# Designing a minibinder for a Geminicoccus response regulator

The target is a response regulator from Geminicoccus, possibly just one domain of it.

Target sequence: MRTTGRSTWLEGARVFIADDEVLIAFDLEATFQSVGAQVVGPWFTLPEALASAQRDHIDVAVLDFRLGTETTEPVAHLLMKRQIPFLFYSGQRLPELLSCRGHVLVEKPAMNDCLVQAVARLMPSP

Starting binder, 63 residues: SLSEEERRRIFEEAVDPVLEEIARRYGRGGPMTREELERIVFGSPKKFLIFMRLYRFMLARAQ

Predicted structure:
Amino acid sequence: MRTTGRSTWLEGARVFIADDEVLIAFDLEATFQSVGAQVVGPWFTLPEALASAQRDHIDVAVLDFRLGTETTEPVAHLLMKRQIPFLFYSGQRLPELLSCRGHVLVEKPAMNDCLVQAVARLMPSP
Amino acid sequence: SLSEEERRRIFEEAVDPVLEEIARRYGRGGPMTREELERIVFGSPKKFLIFMRLYRFMLARAQ
Repeated sequence: MRTTGRSTWLEGARVFIADDEVLIAFDLEATFQSVGAQVVGPWFTLPEALASAQRDHIDVAVLDFRLGTETTEPVAHLLMKRQIPFLFYSGQRLPELLSCRGHVLVEKPAMNDCLVQAVARLMPSP
Repeated sequence: SLSEEERRRIFEEAVDPVLEEIARRYGRGGPMTREELERIVFGSPKKFLIFMRLYRFMLARAQ
């Protein structure tokens, strides 16, 4: 491990979370709070996620591909328009999602440190 | 490598605290019954691991 202290890069960061699997959402929230981040969400429905993605201060986002029966592609589009970095955190391999190529996909369940590091790498360098 | 009996014991120990924490954080956004949580947790080895990790987080914060 390098001595750059990458886990501290999320101290004070506002991490947006959209995921409708309650156990996953809670686990993600606790994980990011444990490294000093503030969580925006978690959001369980597409309307909630869209409203927040449009109006809230967000430094980085973690998106499940689906919220219920709908995809989070509209959320991803808003985040791209706002130049907010994000990754997809998915329990399925979804090659069709490559239309959003250039974005990180992390398979569920990941080790918490791996997900934190992936999110930290999306943040601007200090 | 946890036996069925060990998983059941862990679930019975953790289910009420976990349900209470879920209700506190998410309110009416998706109320979950004990039966629903049981089905999710025992329906997937991945979900059982997440459940255990969550309970361990809760125990660590309580200390």

The site centers on a target helix bearing the nonpolar V22, L23, I24, F26 and A30 and the acidic D27 and E29. Around it lie the target's E21, P42, F44, K108, P109 and N112. All structures and binding outcomes here are computed, not measured.

## Round 1: K47R and R53A

In the binder's third helix, K47 forms a salt bridge with target E21, while R53 pairs with target D27 and hydrogen-bonds to N112. Are these mutations expected to increase affinity?

Result: No, a large decrease is expected. No reliable complex emerges. Arginine keeps the charge at 47, so losing the D27 partner is the likelier cause.

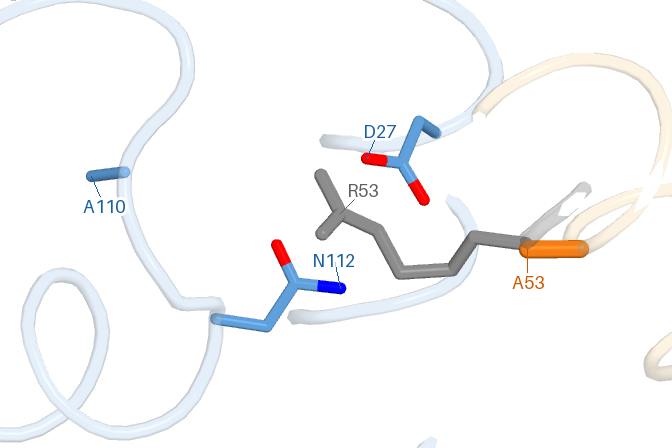
R53A near target D27, A110 and N112, with the old side chain gray, the new one orange and target residues blue. Each close-up shows one of several predicted models, with close polar atoms joined by dashes; only those that persist from model to model count as bonds in the text.

## Round 2: L37K and I50V

Binder L37, in the second helix, touches target L23; I50, in the third, touches L23, I24 and D27. How should this variant rank against the best design so far?

Result: Below it in predicted binding. K37 finds no lasting partner and V50 misses target I24. Both changes thin the nonpolar cover, which contacts gained elsewhere apparently cannot offset.

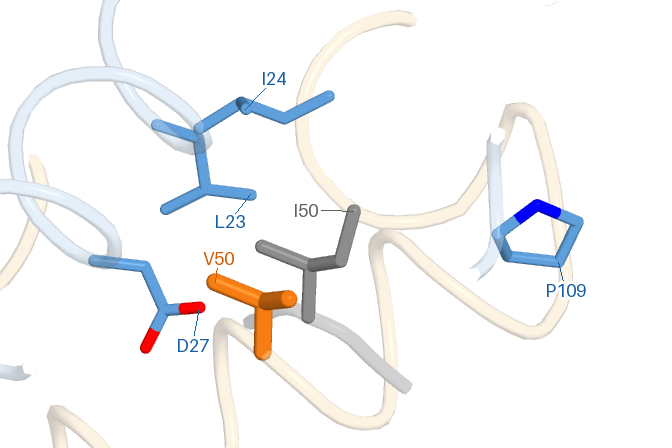
I50V with target L23, I24, D27 and P109.

## Round 3: I22N and L54V

Binder I22, in the first helix, rests against target V22 and F26; L54, in the third, meets L23 and F26. Are the mutations predicted to strengthen or weaken binding?

Result: Predicted to weaken it. The binder's placement becomes uncertain. Polar asparagine and shorter valine may both fit this greasy patch less well.

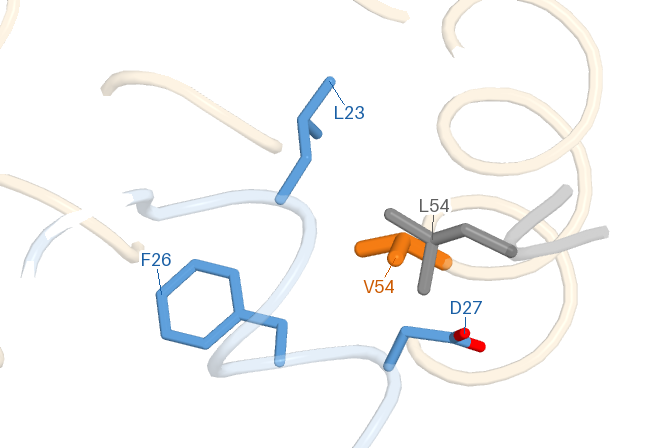
L54V with target L23, F26 and D27.

## Round 4: Y26I and L54Y

Binder loop residue Y26 spans target V22, A25, F26, P42 and F44 and hydrogen-bonds to the F26 backbone. Binder L54 meets L23 and F26. Is higher affinity expected?

Result: No, a steep drop is expected. The docking is unresolved. Isoleucine lacks the ring and hydroxyl, and tyrosine may crowd position 54.

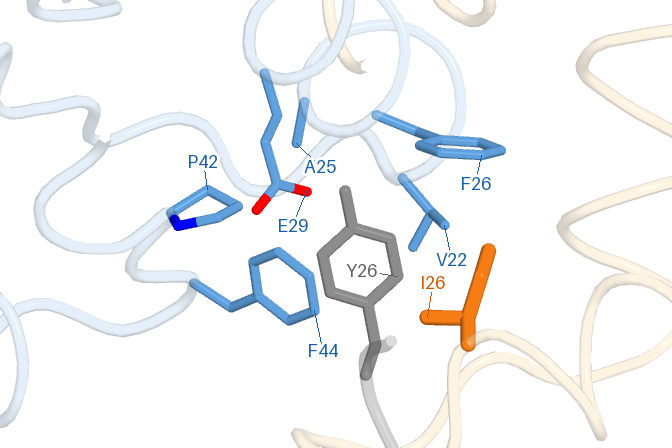
Y26I, overlaid on the earlier pose, with target V22, A25, F26, E29, P42 and F44.

## Round 5: E21A, V41L and I50A

Binder E21, in the first helix, touches target F26; V41, in the second, grazes L23; I50 covers L23, I24 and D27. Where should this variant rank?

Result: Far below the best design so far in predicted binding. No dependable pose appears. Alanine at 50 plausibly leaves a gap, though any of the three could contribute.

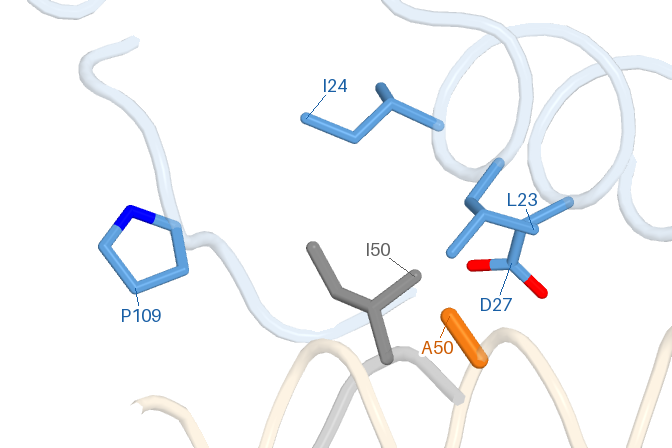
I50A with target L23, I24, D27 and P109.

## Round 6: E21K, K47A and L54I

Binder E21 touches target F26, K47 pairs with the target's E21, and L54 meets L23 and F26. Is binding predicted to strengthen or weaken?

Result: Neither; predicted binding stays about the same, and the starting design is kept. K21 gains a salt bridge to target E29, A47 only brushes L23, and I54 preserves leucine's contacts. The bridge from 47 seems dispensable, or the new one compensates.

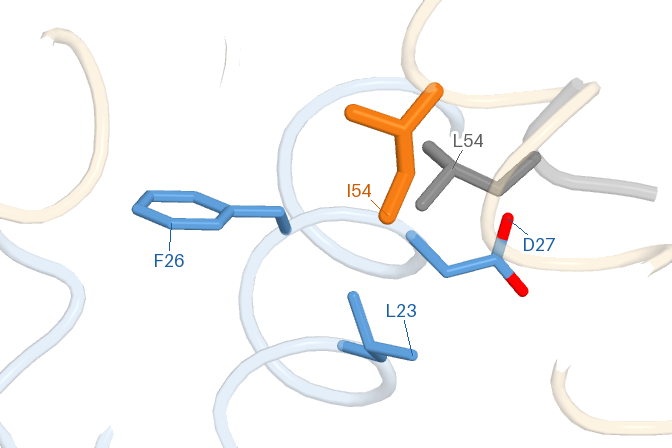
L54I with target L23, F26 and D27.

## Round 7: E21Q and L54R

Binder E21 and L54 both touch target F26, with L54 also reaching L23. Should affinity be expected to rise?

Result: No, a large fall is expected. The complex cannot be placed with confidence. Burying arginine's charge against nonpolar side chains is the likelier problem.

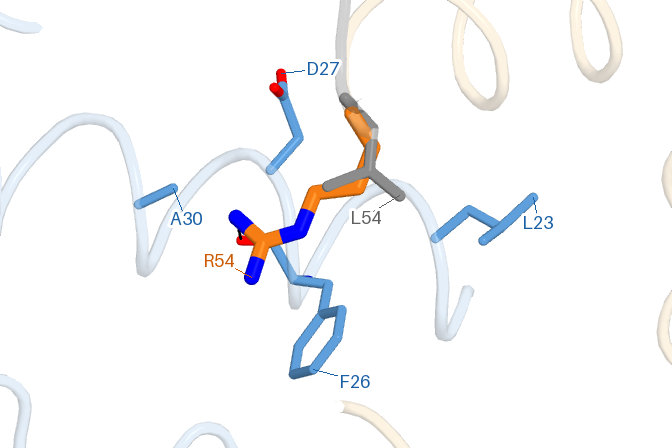
L54R with target L23, F26, D27 and A30.

## Round 8: R25K, R53Q and M58F

Binder R25, in the first helix, pairs with target E29 and touches F26. R53 engages D27 and N112, and M58, in the third helix, touches F26. How should the variant rank?

Result: Far below the best design so far in predicted binding. Its pose is uncertain. Glutamine cannot form the D27 salt bridge, a plausible but unisolated cause.

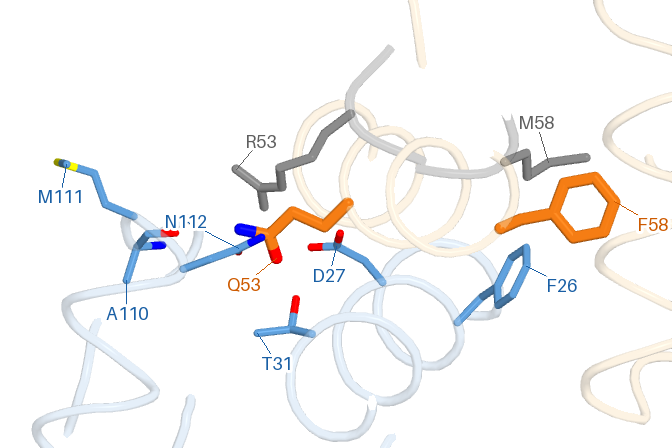
R53Q and M58F, overlaid on the earlier pose, with target F26, D27, T31, A110, M111 and N112.

## Round 9: G29V and K47Q

Binder loop residue G29 has no lasting target contact, while K47 pairs with target E21. Do predictions show stronger or weaker binding?

Result: Stronger binding is predicted, and both mutations carry forward. V29 reaches target F44, while Q47 lightly brushes E21, L23 and I24. The added nonpolar contact may outweigh the lost bridge.

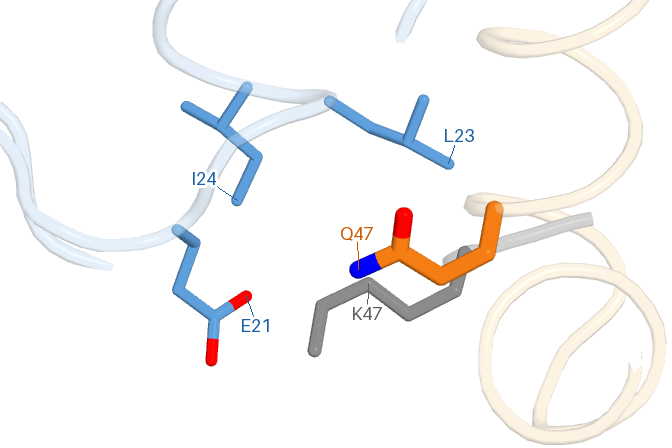
K47Q with target E21, L23 and I24.

## Round 10: E21Y, L54R and F57L

Binder E21 touches target F26, L54 now meets L23, F26 and D27, and F57, in the third helix, touches A30. Is an affinity gain expected?

Result: No, a large loss is expected. No trustworthy complex forms. Arginine at 54 is again suspect, despite the nearby target D27.

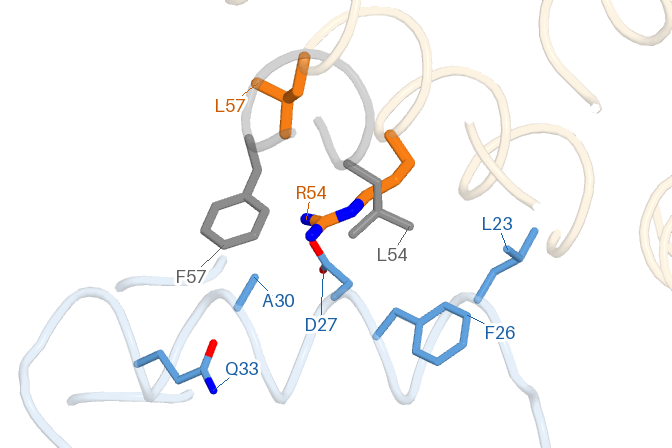
L54R and F57L with target L23, F26, D27, A30 and Q33.

## Round 11: Y26H and M32L

In the binder's loop, Y26 covers target V22, F26, P42 and F44 and now hydrogen-bonds to E29; M32 touches V22. Where should this variant stand?

Result: Far below the best design so far in predicted binding. The docking is again unclear. Smaller, more polar histidine probably cannot match tyrosine's reach, though M32L may contribute.

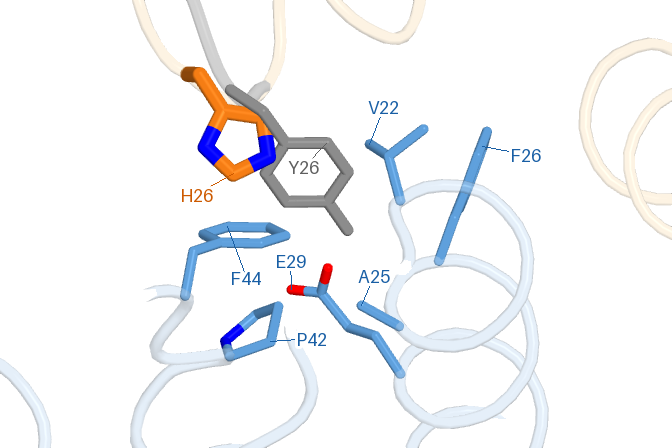
Y26H, overlaid on the earlier pose, with target V22, A25, F26, E29, P42 and F44.

## Round 12: K46M and L54I

Binder K46, in the third helix, touches target P109; L54 meets L23, F26 and D27. Is binding predicted to tighten or loosen?

Result: Predicted to tighten, and both mutations are kept. M46 contacts target K108 as well as P109, while I54 retains leucine's partners. Methionine may help by removing a positive charge near K108.

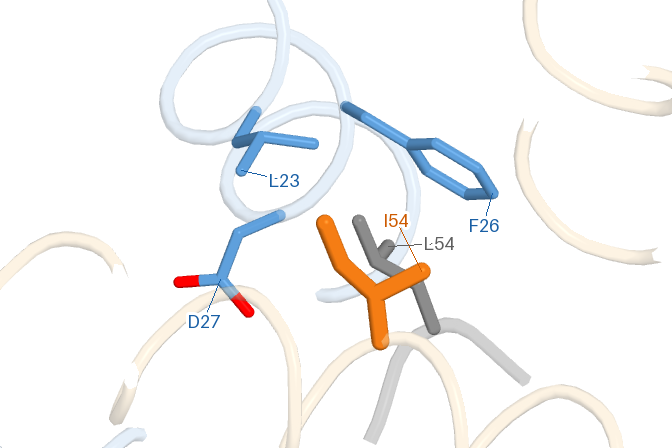
L54I with target L23, F26 and D27.

## Round 13: V18I and R25K

Binder V18 grazes target L23 from the first helix; R25 touches F26 and pairs with E29. Are these mutations expected to raise affinity?

Result: No, little change is expected, and neither is kept. I18 remains peripheral and K25 preserves arginine's contacts, suggesting either positive residue serves. Binder I22 gains target F26 and R28 pairs with target E48, without evident benefit.

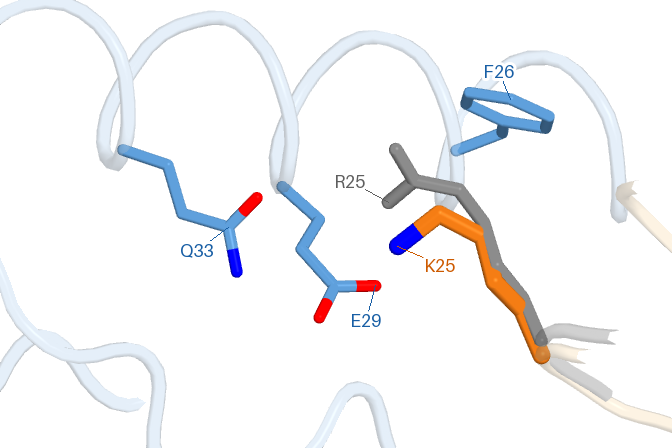
R25K with target F26, E29 and Q33.

## Round 14: R25K, G27P and M58Y

Binder R25 engages target F26 and E29, loop residue G27 has no lasting partner, and M58 touches F26. How should this variant rank?

Result: Above the best design so far in predicted binding, so all three carry forward. Y58 covers target F26, D27 and A30 and hydrogen-bonds to D27, while binder F57 leaves A30. Binder M46 and Q47 settle against target I24. K25 keeps its contacts and P27 adds none, making tyrosine the likeliest contributor, though proline could stiffen the loop.

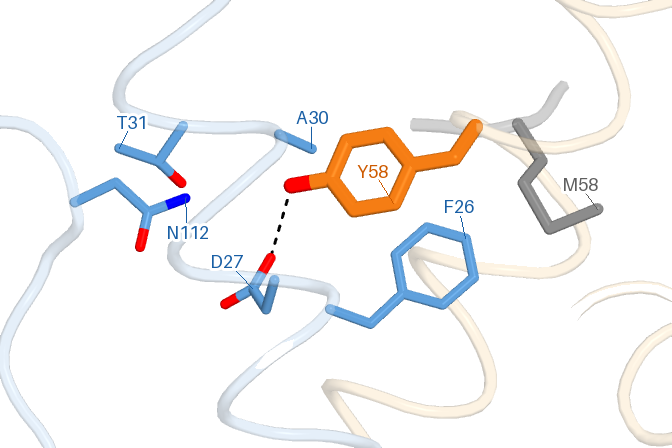
M58Y with target F26, D27, A30, T31 and N112.

## Round 15: E21R and R53E

Binder E21 touches target F26, and R53 pairs with D27. Is stronger or weaker binding predicted?

Result: Much weaker binding is predicted. R21 still touches target F26, but E53 has no steady partner and binder Y58 loses D27. Glutamate probably repels that aspartate.

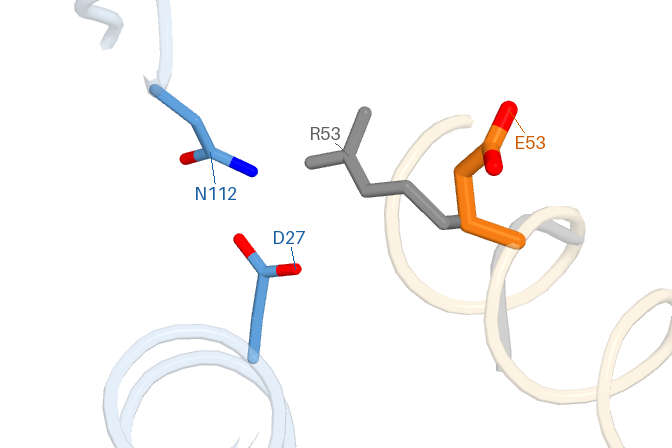
R53E with target D27 and N112.

## Round 16: K25Y, V29L and I54F

Binder K25 engages target E29 and F26, V29 touches F44, and I54 meets L23 and F26. Is affinity expected to improve?

Result: No, a sharp decline is expected. The binder shifts: Y25 loses its partners, L29 spreads across target V22, F26 and F44, and F54 retains L23 and F26. Binder I22 and Y26 leave target V22. The missing salt bridge and extra bulk may both matter.

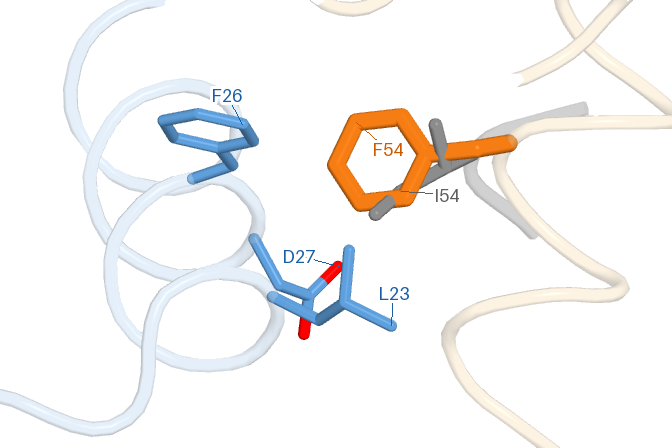
I54F with target L23, F26 and D27.

## What this target wants from a binder

The best design comes from round 14 and carries R25K, G27P, G29V, K46M, K47Q, L54I and M58Y. It is predicted to bind far better than the start, with a confidently modelled interface.

Final sequence: SLSEEERRRIFEEAVDPVLEEIARKYPRVGPMTREELERIVFGSPMQFLIFMRIYRFYLARAQ

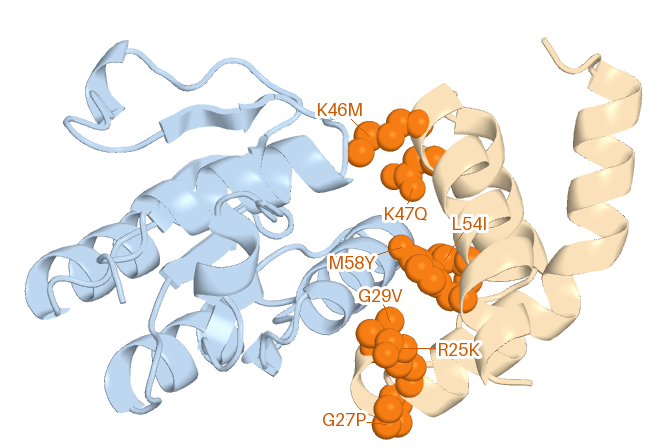
The final complex, with the target pale blue, the binder pale orange and mutated side chains as orange spheres.

Because mutations came in groups, individual preferences are inferences. The predictions favor nonpolar cover for target V22, L23, I24 and F26, supplied by binder I22, M32, L37, I40, I50 and leucine or isoleucine at 54. At the edges, they favor binder Y26 and V29 against target F44, and M46 beside K108 and P109.

The target's helix acids favor binder R53 facing D27 and lysine or arginine at 25 facing E29, with tyrosines 58 and 26 adding hydrogen bonds. Binder position 47 need not be charged.

The predictions argue against replacing binder R53 or Y26, shrinking I50, making positions 22 or 37 polar, and putting a smaller, charged or aromatic side chain at 54.